Tuning a minibinder against an aminoglycoside phosphotransferase domain-containing protein

The starting design is an 89-residue minibinder that rests its third and fourth helices against a bacterial aminoglycoside phosphotransferase domain-containing protein. All structures and binding effects here are computed, not measured.

Target: MTFACGYLPFARAVEAVLAEAGVSVERSEWELHAGGSAHIVVNAGHMMSVRIAKNPMSGENVRRRTRALSRLPEFDFAVPRPLTPVIQDGRYTAVGMTWIPGAPRDPGPVDPAQLHRVLEQIRHADASAAEPWLDRPGQHWGGHRRRHVLLEQVLPRLLPRNRDRALHAIQDLVALENVTPRLVHGDLMGSNMLWQGDHLVGVIDWDHACLSDPAYDVASLGLWFGWPSVRAATDEECFERARLHARIFPLQAVAYALHHELDTAQVRQAVEKADAWYETRAVAVA

Starting design: MSRAKAIIPASLVDKLYEKFKEKMPGRKVTREDVREFLHLMRSLLRRKGVLKSSEGDPLPNLSPEEAREEAEEAVINLLVDAFESLLKE

The predicted pose of the binder on its target:
């Protein structure tokens, strides 16, 4: 078997996307960004961000999510928008997206006004045109079976001393009913938020966007930017629900690893992180 | 600009090349392949303190050389995992 990085297996797909867009970018100006196990992201200079699915299943997701992105309304921050049709090159499915400037911020406090702005823009967005193409809530870790996966597959893998706290977290979340669904980003963590100075200029990686509880995004921001910053950025009821969502995130990571059939070492690592989280949070916060 | 062409140390290419050979003995990977991959990942390497212009501090109780080597080893392990993942499927 032969591999040649001078002919990276996805390079032809990137070139096809650039050609389709009529954009010329020398390969020396490409930057690879790890997009997880299923996706590759290549920034082609400051001209385009090329998203590449590595297998046919992920390729169907790229096609659907590209339709969703093109149908989301305008925001006062930048969102990736398709610049090309979706292109198939062998097993690779690729699409060119608008390149967004800025950089992520490290975890820690931030101006609550910026968090309020992003949260309000997203949850009040008219997502009706995008809705048929969005993920269902939790599709990436169990979908309609989420509760069953958490109780029957995730919970038994935790250390016995953490199971009661995890069970109570699941029960508290399940008890939340009649929450009006709104657009949520679904992965609104600091690495997906791009800043220039103290101003948020873009939000990327909408793969898990869905119609669900807006408090989910509040929880993600709370874990990255701190609960004091996010408390000042949202209403009390949403903040309280966010606390419940945040307690489930470590269990979701295990469910994700199981759902995607990650190897034994990766599943074990996710379980160890979940156990550590419950031991730490049970003493300090929630 | 941090996007300018990076000078990739030959020692880093050699270290990563040997790790690839160990992890994926059935694959034909060249030093040029490794150098191109490292160039593609140059922004990560700069943020992790492996290439010049790193903004990260060295580990406190290590010499500058030891701190760079520690950061380099951690990043090499990450890159081996990333490279192997690129070749799956």
């Amino acid at each position: 078997m032969t591999f040649a990085c001078g002919y990276l297996p996805f390079a032809r797909a990137v070139e096809a996307v650039l050609a389709e867009a009529g954009v010329s970018v020398e390969r020396s100006e490409w930057e690879l960004h790890a997009g997880g196990s299923a996706h590759i992201v290549v920034n082609a200079g400051h001209m385009m961000s090329v998203r590449i699915a590595k297998n046919p299943m992920s390729g169907e997701n790229v096609r659907r999510r590209t339709r969703a992105l093109s149908r989301l309304p305008e925001f006062d921050f930048a969102v990736p928008r398709p610049l090309t049709p979706v292109i198939q090159d062998g097993r690779y499915t690729a699409v060119g997206m608008t390149w967004i400037p800025g950089a992520p911020r490290d975890p820690g406090p931030v101006d609550p006004a910026q968090l309020h702005r992003v949260l309000e823009q997203i949850r009040h967005a008219d997502a009706s045109a995008a809705e048929p193409w969005l993920d269902r809530p939790g599709q990436h870790w169990g979908g309609h079976r989420r509760r069953h996966v958490l109780l029957e597959q995730v919970l038994p893998r935790l250390l016995p001393r953490n199971r009661d706290r995890a069970l109570h977290a699941i029960q508290d979340l399940v008890a939340l009913e009649n929450v009006t669904p709104r657009l949520v980003h679904g992965d609104l963590m600091g690495s997906n938020m791009l800043w220039q100075g103290d101003h948020l200029v873009g939000v990327i990686d909408w793969d898990h966007a869905c119609l669900s509880d807006p408090a989910y995004d509040v929880a993600s921001l709370g874990l990255w930017f701190g609960w004091p910053s996010v408390r000042a950025a949202t209403d009390e009821e949403c903040f309280e629900r966010a606390r419940l969502h945040a307690r489930i995130f470590p269990l979701q990571a295990v469910a994700y690893a199981l759902h995607h059939e990650l190897d034994t070492a990766q599943v074990r690592q996710a379980v160890e992180k979940a156990d550590a989280w419950y031991e730490t949070r049970a003493v300090a916060v929630a | 600009m941090s996007r300018a062409k990076a000078i990739i140390p030959a020692s880093l290419v050699d270290k990563l090349y040997e790790k690839f050979k160990e992890k994926m003995p059935g694959r034909k990977v060249t030093r040029e392949d490794v150098r191109e991959f490292l160039h593609l990942m140059r922004s990560l390497l700069r943020r992790k303190g492996v290439l010049k212009s790193s903004e990260g501090d060295p580990l406190p109780n290590l010499s500058p050389e030891e701190a760079r080597e520690e950061a380099e080893e951690a990043v090499i392990n990450l890159l081996v995992d990333a490279f192997e993942s690129l070749l799956k499927e």

On binder helix 3, Leu40 and Met41 cover target Leu32, while Glu36 and Arg42 form salt bridges with target Arg27 and Glu31, respectively. On helix 4, Leu86 meets target Phe10 and Ile40. Each candidate mutates the baseline, the best binder so far, and replaces it only if predicted to be better.

Do Asp33 to Glu and His39 to Trp improve the fit to the target? Prediction: Yes, binding improves greatly, and this becomes the baseline. The binder shifts, moving residue 33 from target Phe3 to Ala4 and Tyr7, and binder Phe37 and Phe83 also reach Tyr7. Residue 39 keeps its hydrogen bond to the target Ser28 backbone, though binder Arg42 loses its own. Added aromatic packing may explain the gain, but neither mutation can be credited alone.

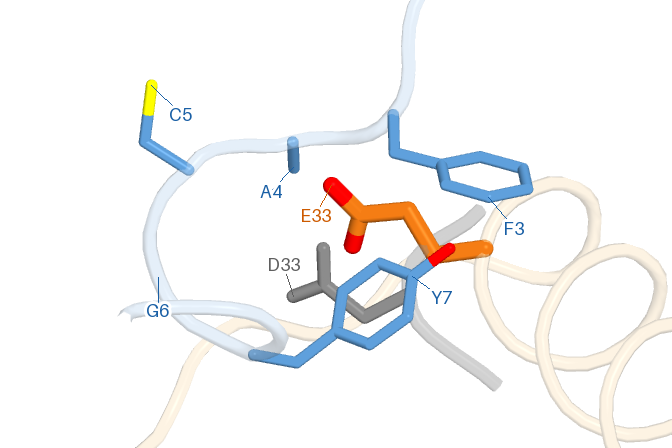
Asp33 to Glu near target Phe3, Ala4 and Tyr7, with the old side chain gray, the new one orange and target residues blue. The close-ups each come from a single predicted structure, whose polar contacts are dashed; some don't hold up in repeat predictions, and the text doesn't count them.

What affinity change is expected from Leu86 to Phe? Prediction: An increase, and Phe86 joins the baseline. The ring keeps target Phe10 and Ile40 and adds Leu32, His33 and Ala34. This broader coverage seems to outweigh binder Leu40 losing touch with target Leu8.

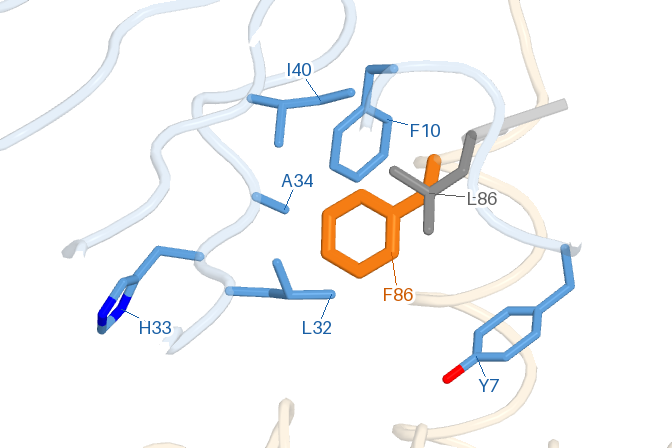
Leu86 to Phe among target Phe10, Leu32, His33, Ala34 and Ile40.

Tighter or looser binding after Met41 to Leu? Prediction: Much looser. Methionine lies against target Leu32, whereas the candidate cannot be placed reliably. Both side chains are hydrophobic, so methionine's flexible, unbranched shape may be what matters.

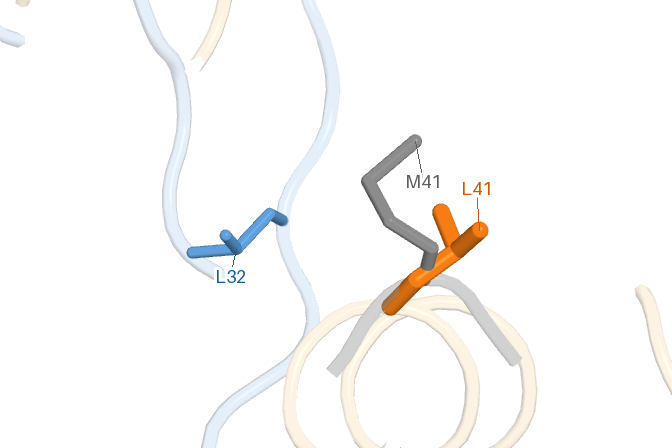
Met41 to Leu beside target Leu32, overlaid on the baseline pose.

Does Glu33 to Arg improve complementarity? Prediction: No, binding worsens sharply. Glutamate rests on target Tyr7, and with arginine no dependable binding mode emerges. Either the reversed charge or the extra length could be responsible.

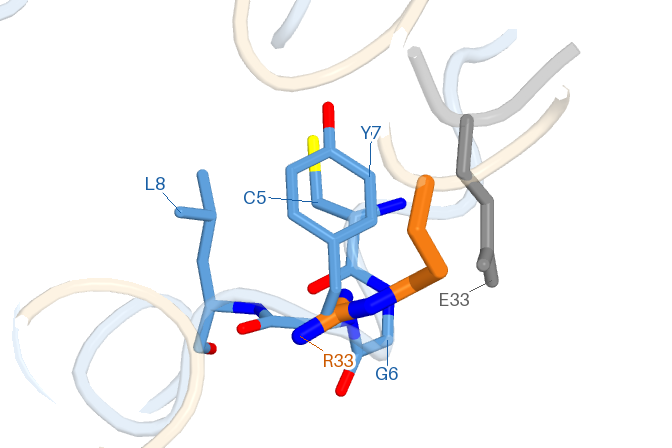
Glu33 to Arg near target Cys5 through Leu8, overlaid on the baseline pose.

How should affinity change with Leu40 to Ile and Lys88 to Asn? Prediction: A large decrease, with the binder's placement uncertain. Leu40 nestles among target Phe3, Trp30 and Leu32 and shares a backbone hydrogen bond with Leu32, while Lys88 only grazes target Lys54 and Arg91. Branching near the backbone at 40 is the likelier problem, though it is not tested alone.

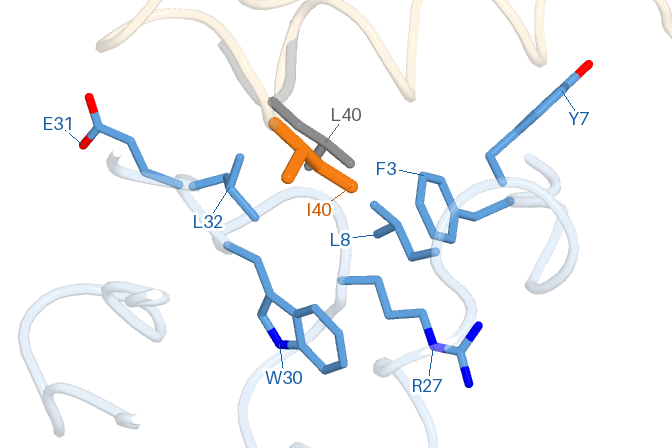
Leu40 to Ile among target Phe3, Trp30 and Leu32.

Tighter or looser after Glu33 to Asp and Glu36 to Pro? Prediction: Far looser. In the baseline both glutamates contact target Tyr7, and Glu36 also meets Phe3. The candidate has no convincing pose, perhaps because proline disrupts helix 3.

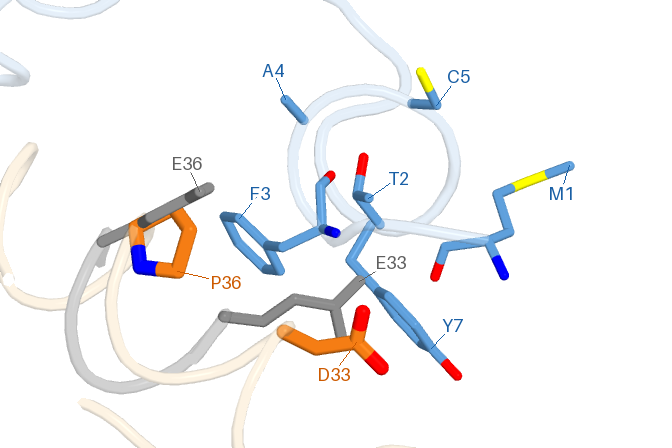
Glu36 to Pro and Glu33 to Asp near target Phe3, Ala4 and Tyr7.

Do Glu33 to Asp and Leu40 to Asp suit the interface better? Prediction: No, binding is much worse, and no trustworthy complex results. One mutation shortens the side chain touching target Tyr7. The other puts a charge where leucine meets target Phe3, Trp30 and Leu32, probably a costly place to bury it.

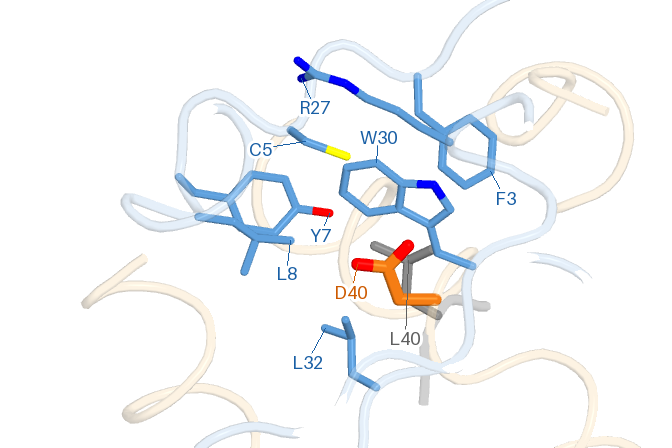
Leu40 to Asp near target Phe3, Trp30 and Leu32, overlaid on the baseline pose.

What happens to affinity with Glu33 to Lys and Glu36 to Arg? Prediction: A steep decrease. Two acidic residues beside target Tyr7 become long and basic. Without a reliable pose, the contacts cannot distinguish an effect of charge from one of size.

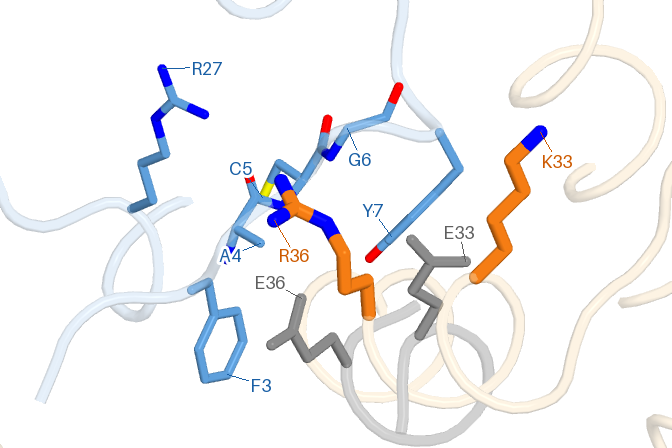
Glu36 to Arg and Glu33 to Lys near target Phe3, Tyr7 and Arg27, overlaid on the baseline pose.

Tighter or looser after Glu33 to Asp and Trp39 to His? Prediction: Looser. Asp33 leaves target Tyr7 and only brushes Ala4, while His39 keeps the bond to target Ser28 but gives up Phe3. Binder Glu36, Phe37 and Leu40 also lose interactions with these target aromatics, suggesting that the larger pair helps seat the helix.

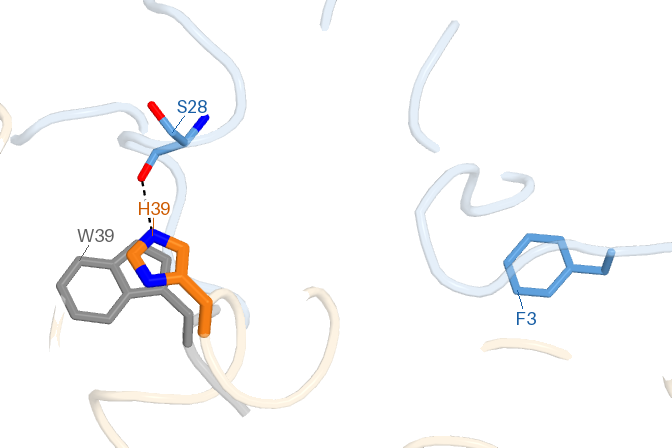
Trp39 to His beside target Phe3 and Ser28.

Do Trp39 to Phe and Phe86 to Val improve the fit? Prediction: No, binding worsens greatly. Phe39, lacking a ring NH, touches target Ser28 without the hydrogen bond and loses Phe3. Val86 retains only target Phe10 from its patch. Both smaller side chains plausibly leave the interface underfilled.

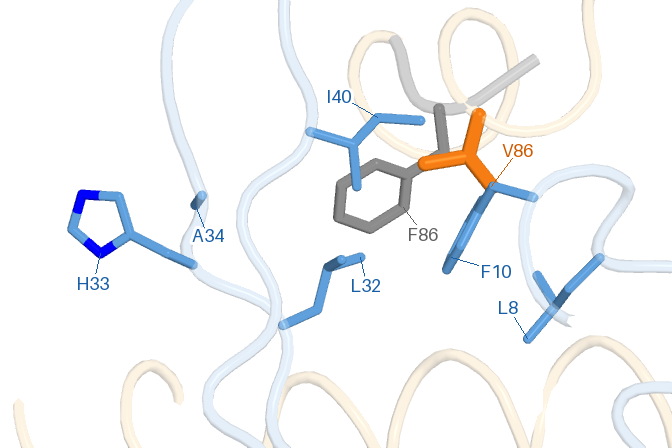
Phe86 to Val near target Phe10, Leu32, Ala34 and Ile40.

What affinity change is expected from Phe86 to Leu and Leu87 to Thr? Prediction: An increase, and both enter the baseline. Leu86 keeps target Phe10, Leu32, Ala34 and Ile40, giving up only His33. Residue 87 moves from target Pro9 to Tyr7, and the binder Glu89 backbone gains a hydrogen bond to target Arg91. This design differs from the first candidate only by Thr87, which points to threonine as the useful change, perhaps because it lets Leu86 settle more fully.

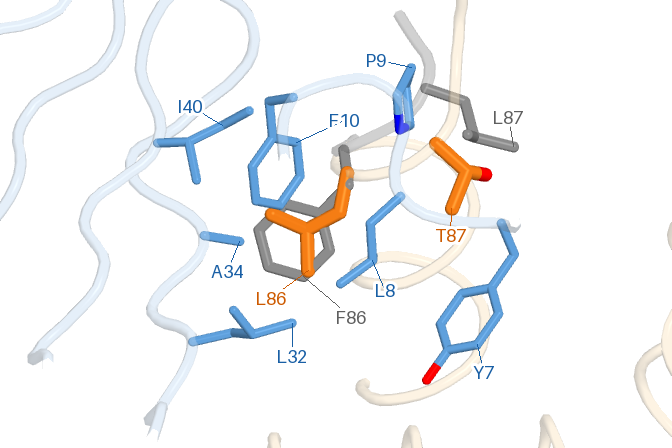
Phe86 to Leu and Leu87 to Thr near target Tyr7, Pro9, Phe10 and Leu32.

Tighter or looser after Glu36 to Trp? Prediction: Much looser. Residue 36 trades target Phe3 and Tyr7 for Gly6 and Ser28. Binder Glu33 also loses target Tyr7, and binder Trp39 loses target Phe3, so the bulky ring appears to unseat its neighbours.

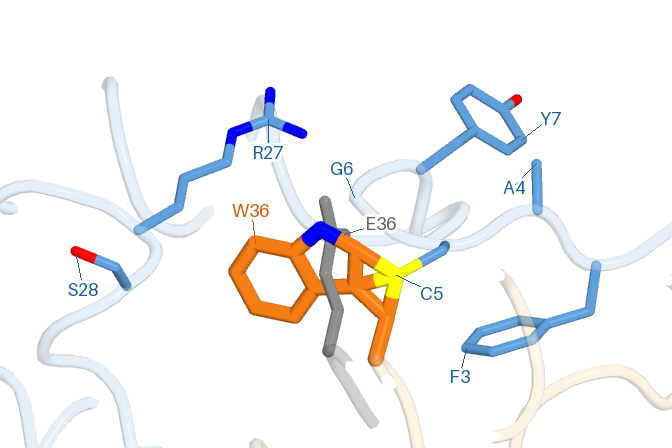
Glu36 to Trp near target Phe3, Gly6, Tyr7 and Ser28.

Do Trp39 to Gln and Ser43 to Asp improve complementarity? Prediction: No, binding is far worse, with no credible docked arrangement. Glutamine removes the ring lying against target Phe3. Ser43 sits lightly beside target Glu31, which might repel an aspartate. Either change could contribute.

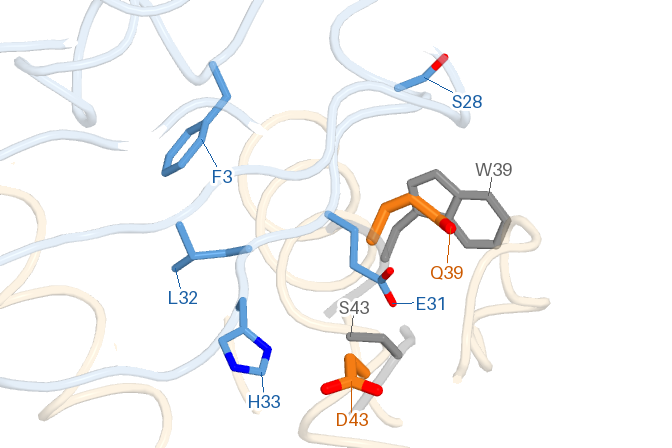
Ser43 to Asp and Trp39 to Gln near target Phe3, Ser28 and Glu31.

How should affinity change with Glu36 to Arg and Leu40 to Met? Prediction: A large decrease. Arg36 leaves target Phe3 and Tyr7 and scarcely reaches Cys5. Met40 keeps target Trp30 and Leu32 but exchanges Phe3 for Cys5 and Leu8. Binder Glu33, Phe37 and Trp39 also lose interactions with Tyr7 or Phe3, again suggesting that these target rings matter.

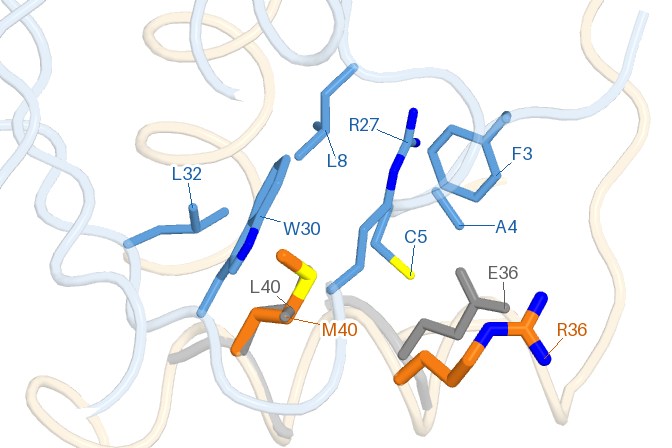
Leu40 to Met and Glu36 to Arg near target Phe3, Cys5, Trp30 and Leu32.

Tighter or looser after Leu40 to Tyr? Prediction: Looser. Tyrosine keeps leucine's partners and adds target Cys5 and Leu8, but binder Leu86 loses target Leu32. The contacts do not fully explain the decline; crowding or a buried hydroxyl may contribute.

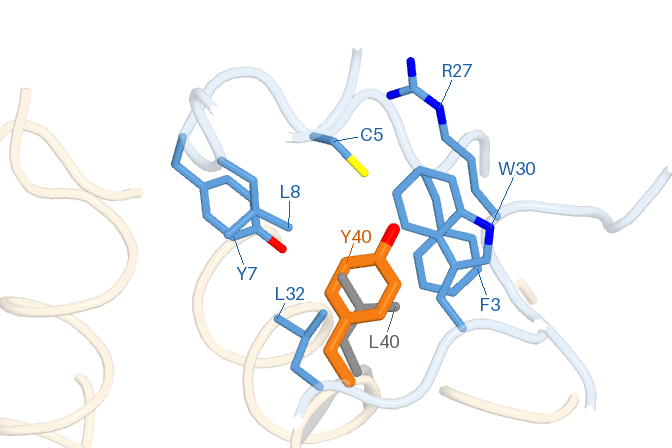
Leu40 to Tyr among target Phe3, Cys5, Leu8, Trp30 and Leu32.

Do Arg42 to Trp and Ser43 to Gly make a better interface? Prediction: No, binding worsens sharply, and the pose is unresolved. Tryptophan cannot reproduce arginine's salt bridge to target Glu31 and may forfeit its hydrogen bond to the Trp30 backbone. Glycine, replacing a serine that only skims the target, may also weaken the helix.

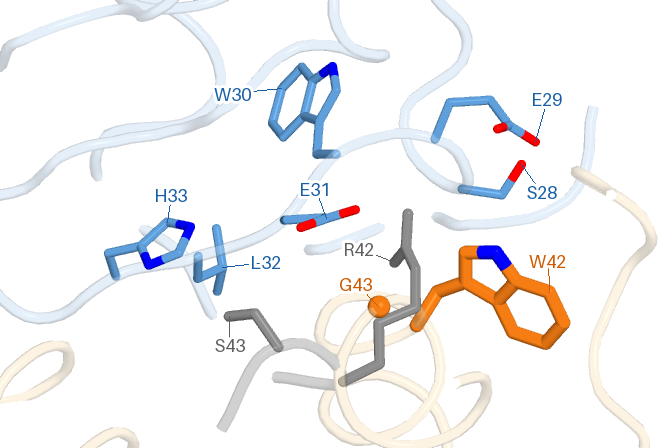
Arg42 to Trp and Ser43 to Gly near target Trp30, Glu31 and His33, overlaid on the baseline pose.

The best design carries Asp33 to Glu, His39 to Trp and Leu87 to Thr, with position 86 back at leucine. Its interface is modelled with confidence, and it is predicted to bind far better than the start.

Final design: MSRAKAIIPASLVDKLYEKFKEKMPGRKVTREEVREFLWLMRSLLRRKGVLKSSEGDPLPNLSPEEAREEAEEAVINLLVDAFESLTKE

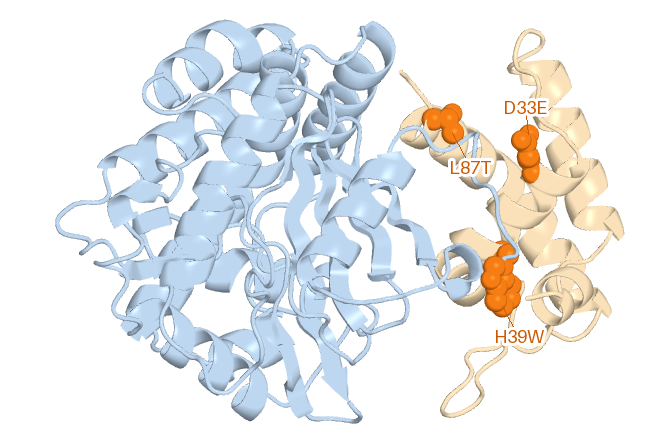
The final complex, with the target pale blue, the binder pale orange and side chains that differ from the start as orange spheres.

The predictions favor a binder that covers target Phe3, Tyr7 and Leu32 together. On helix 3, that means glutamates at 33 and 36 against target Tyr7, tryptophan at 39 for both packing and hydrogen bonding, hydrophobic Leu40 and Met41 over target Leu32, and Arg42 paired with target Glu31. On helix 4, they favor a substantial hydrophobic residue at 86, best as leucine beside the smaller Thr87, with the binder's tail bonding to target Arg91 through its backbone.

They disfavor arginine at 33, tryptophan at 36, tyrosine at 40 and even the conservative leucine at 41. Paired mutations also caution, less directly, against proline or glycine in helix 3, positive charge at 36, aspartate at 40 or 43, smaller residues at 39 and valine at 86.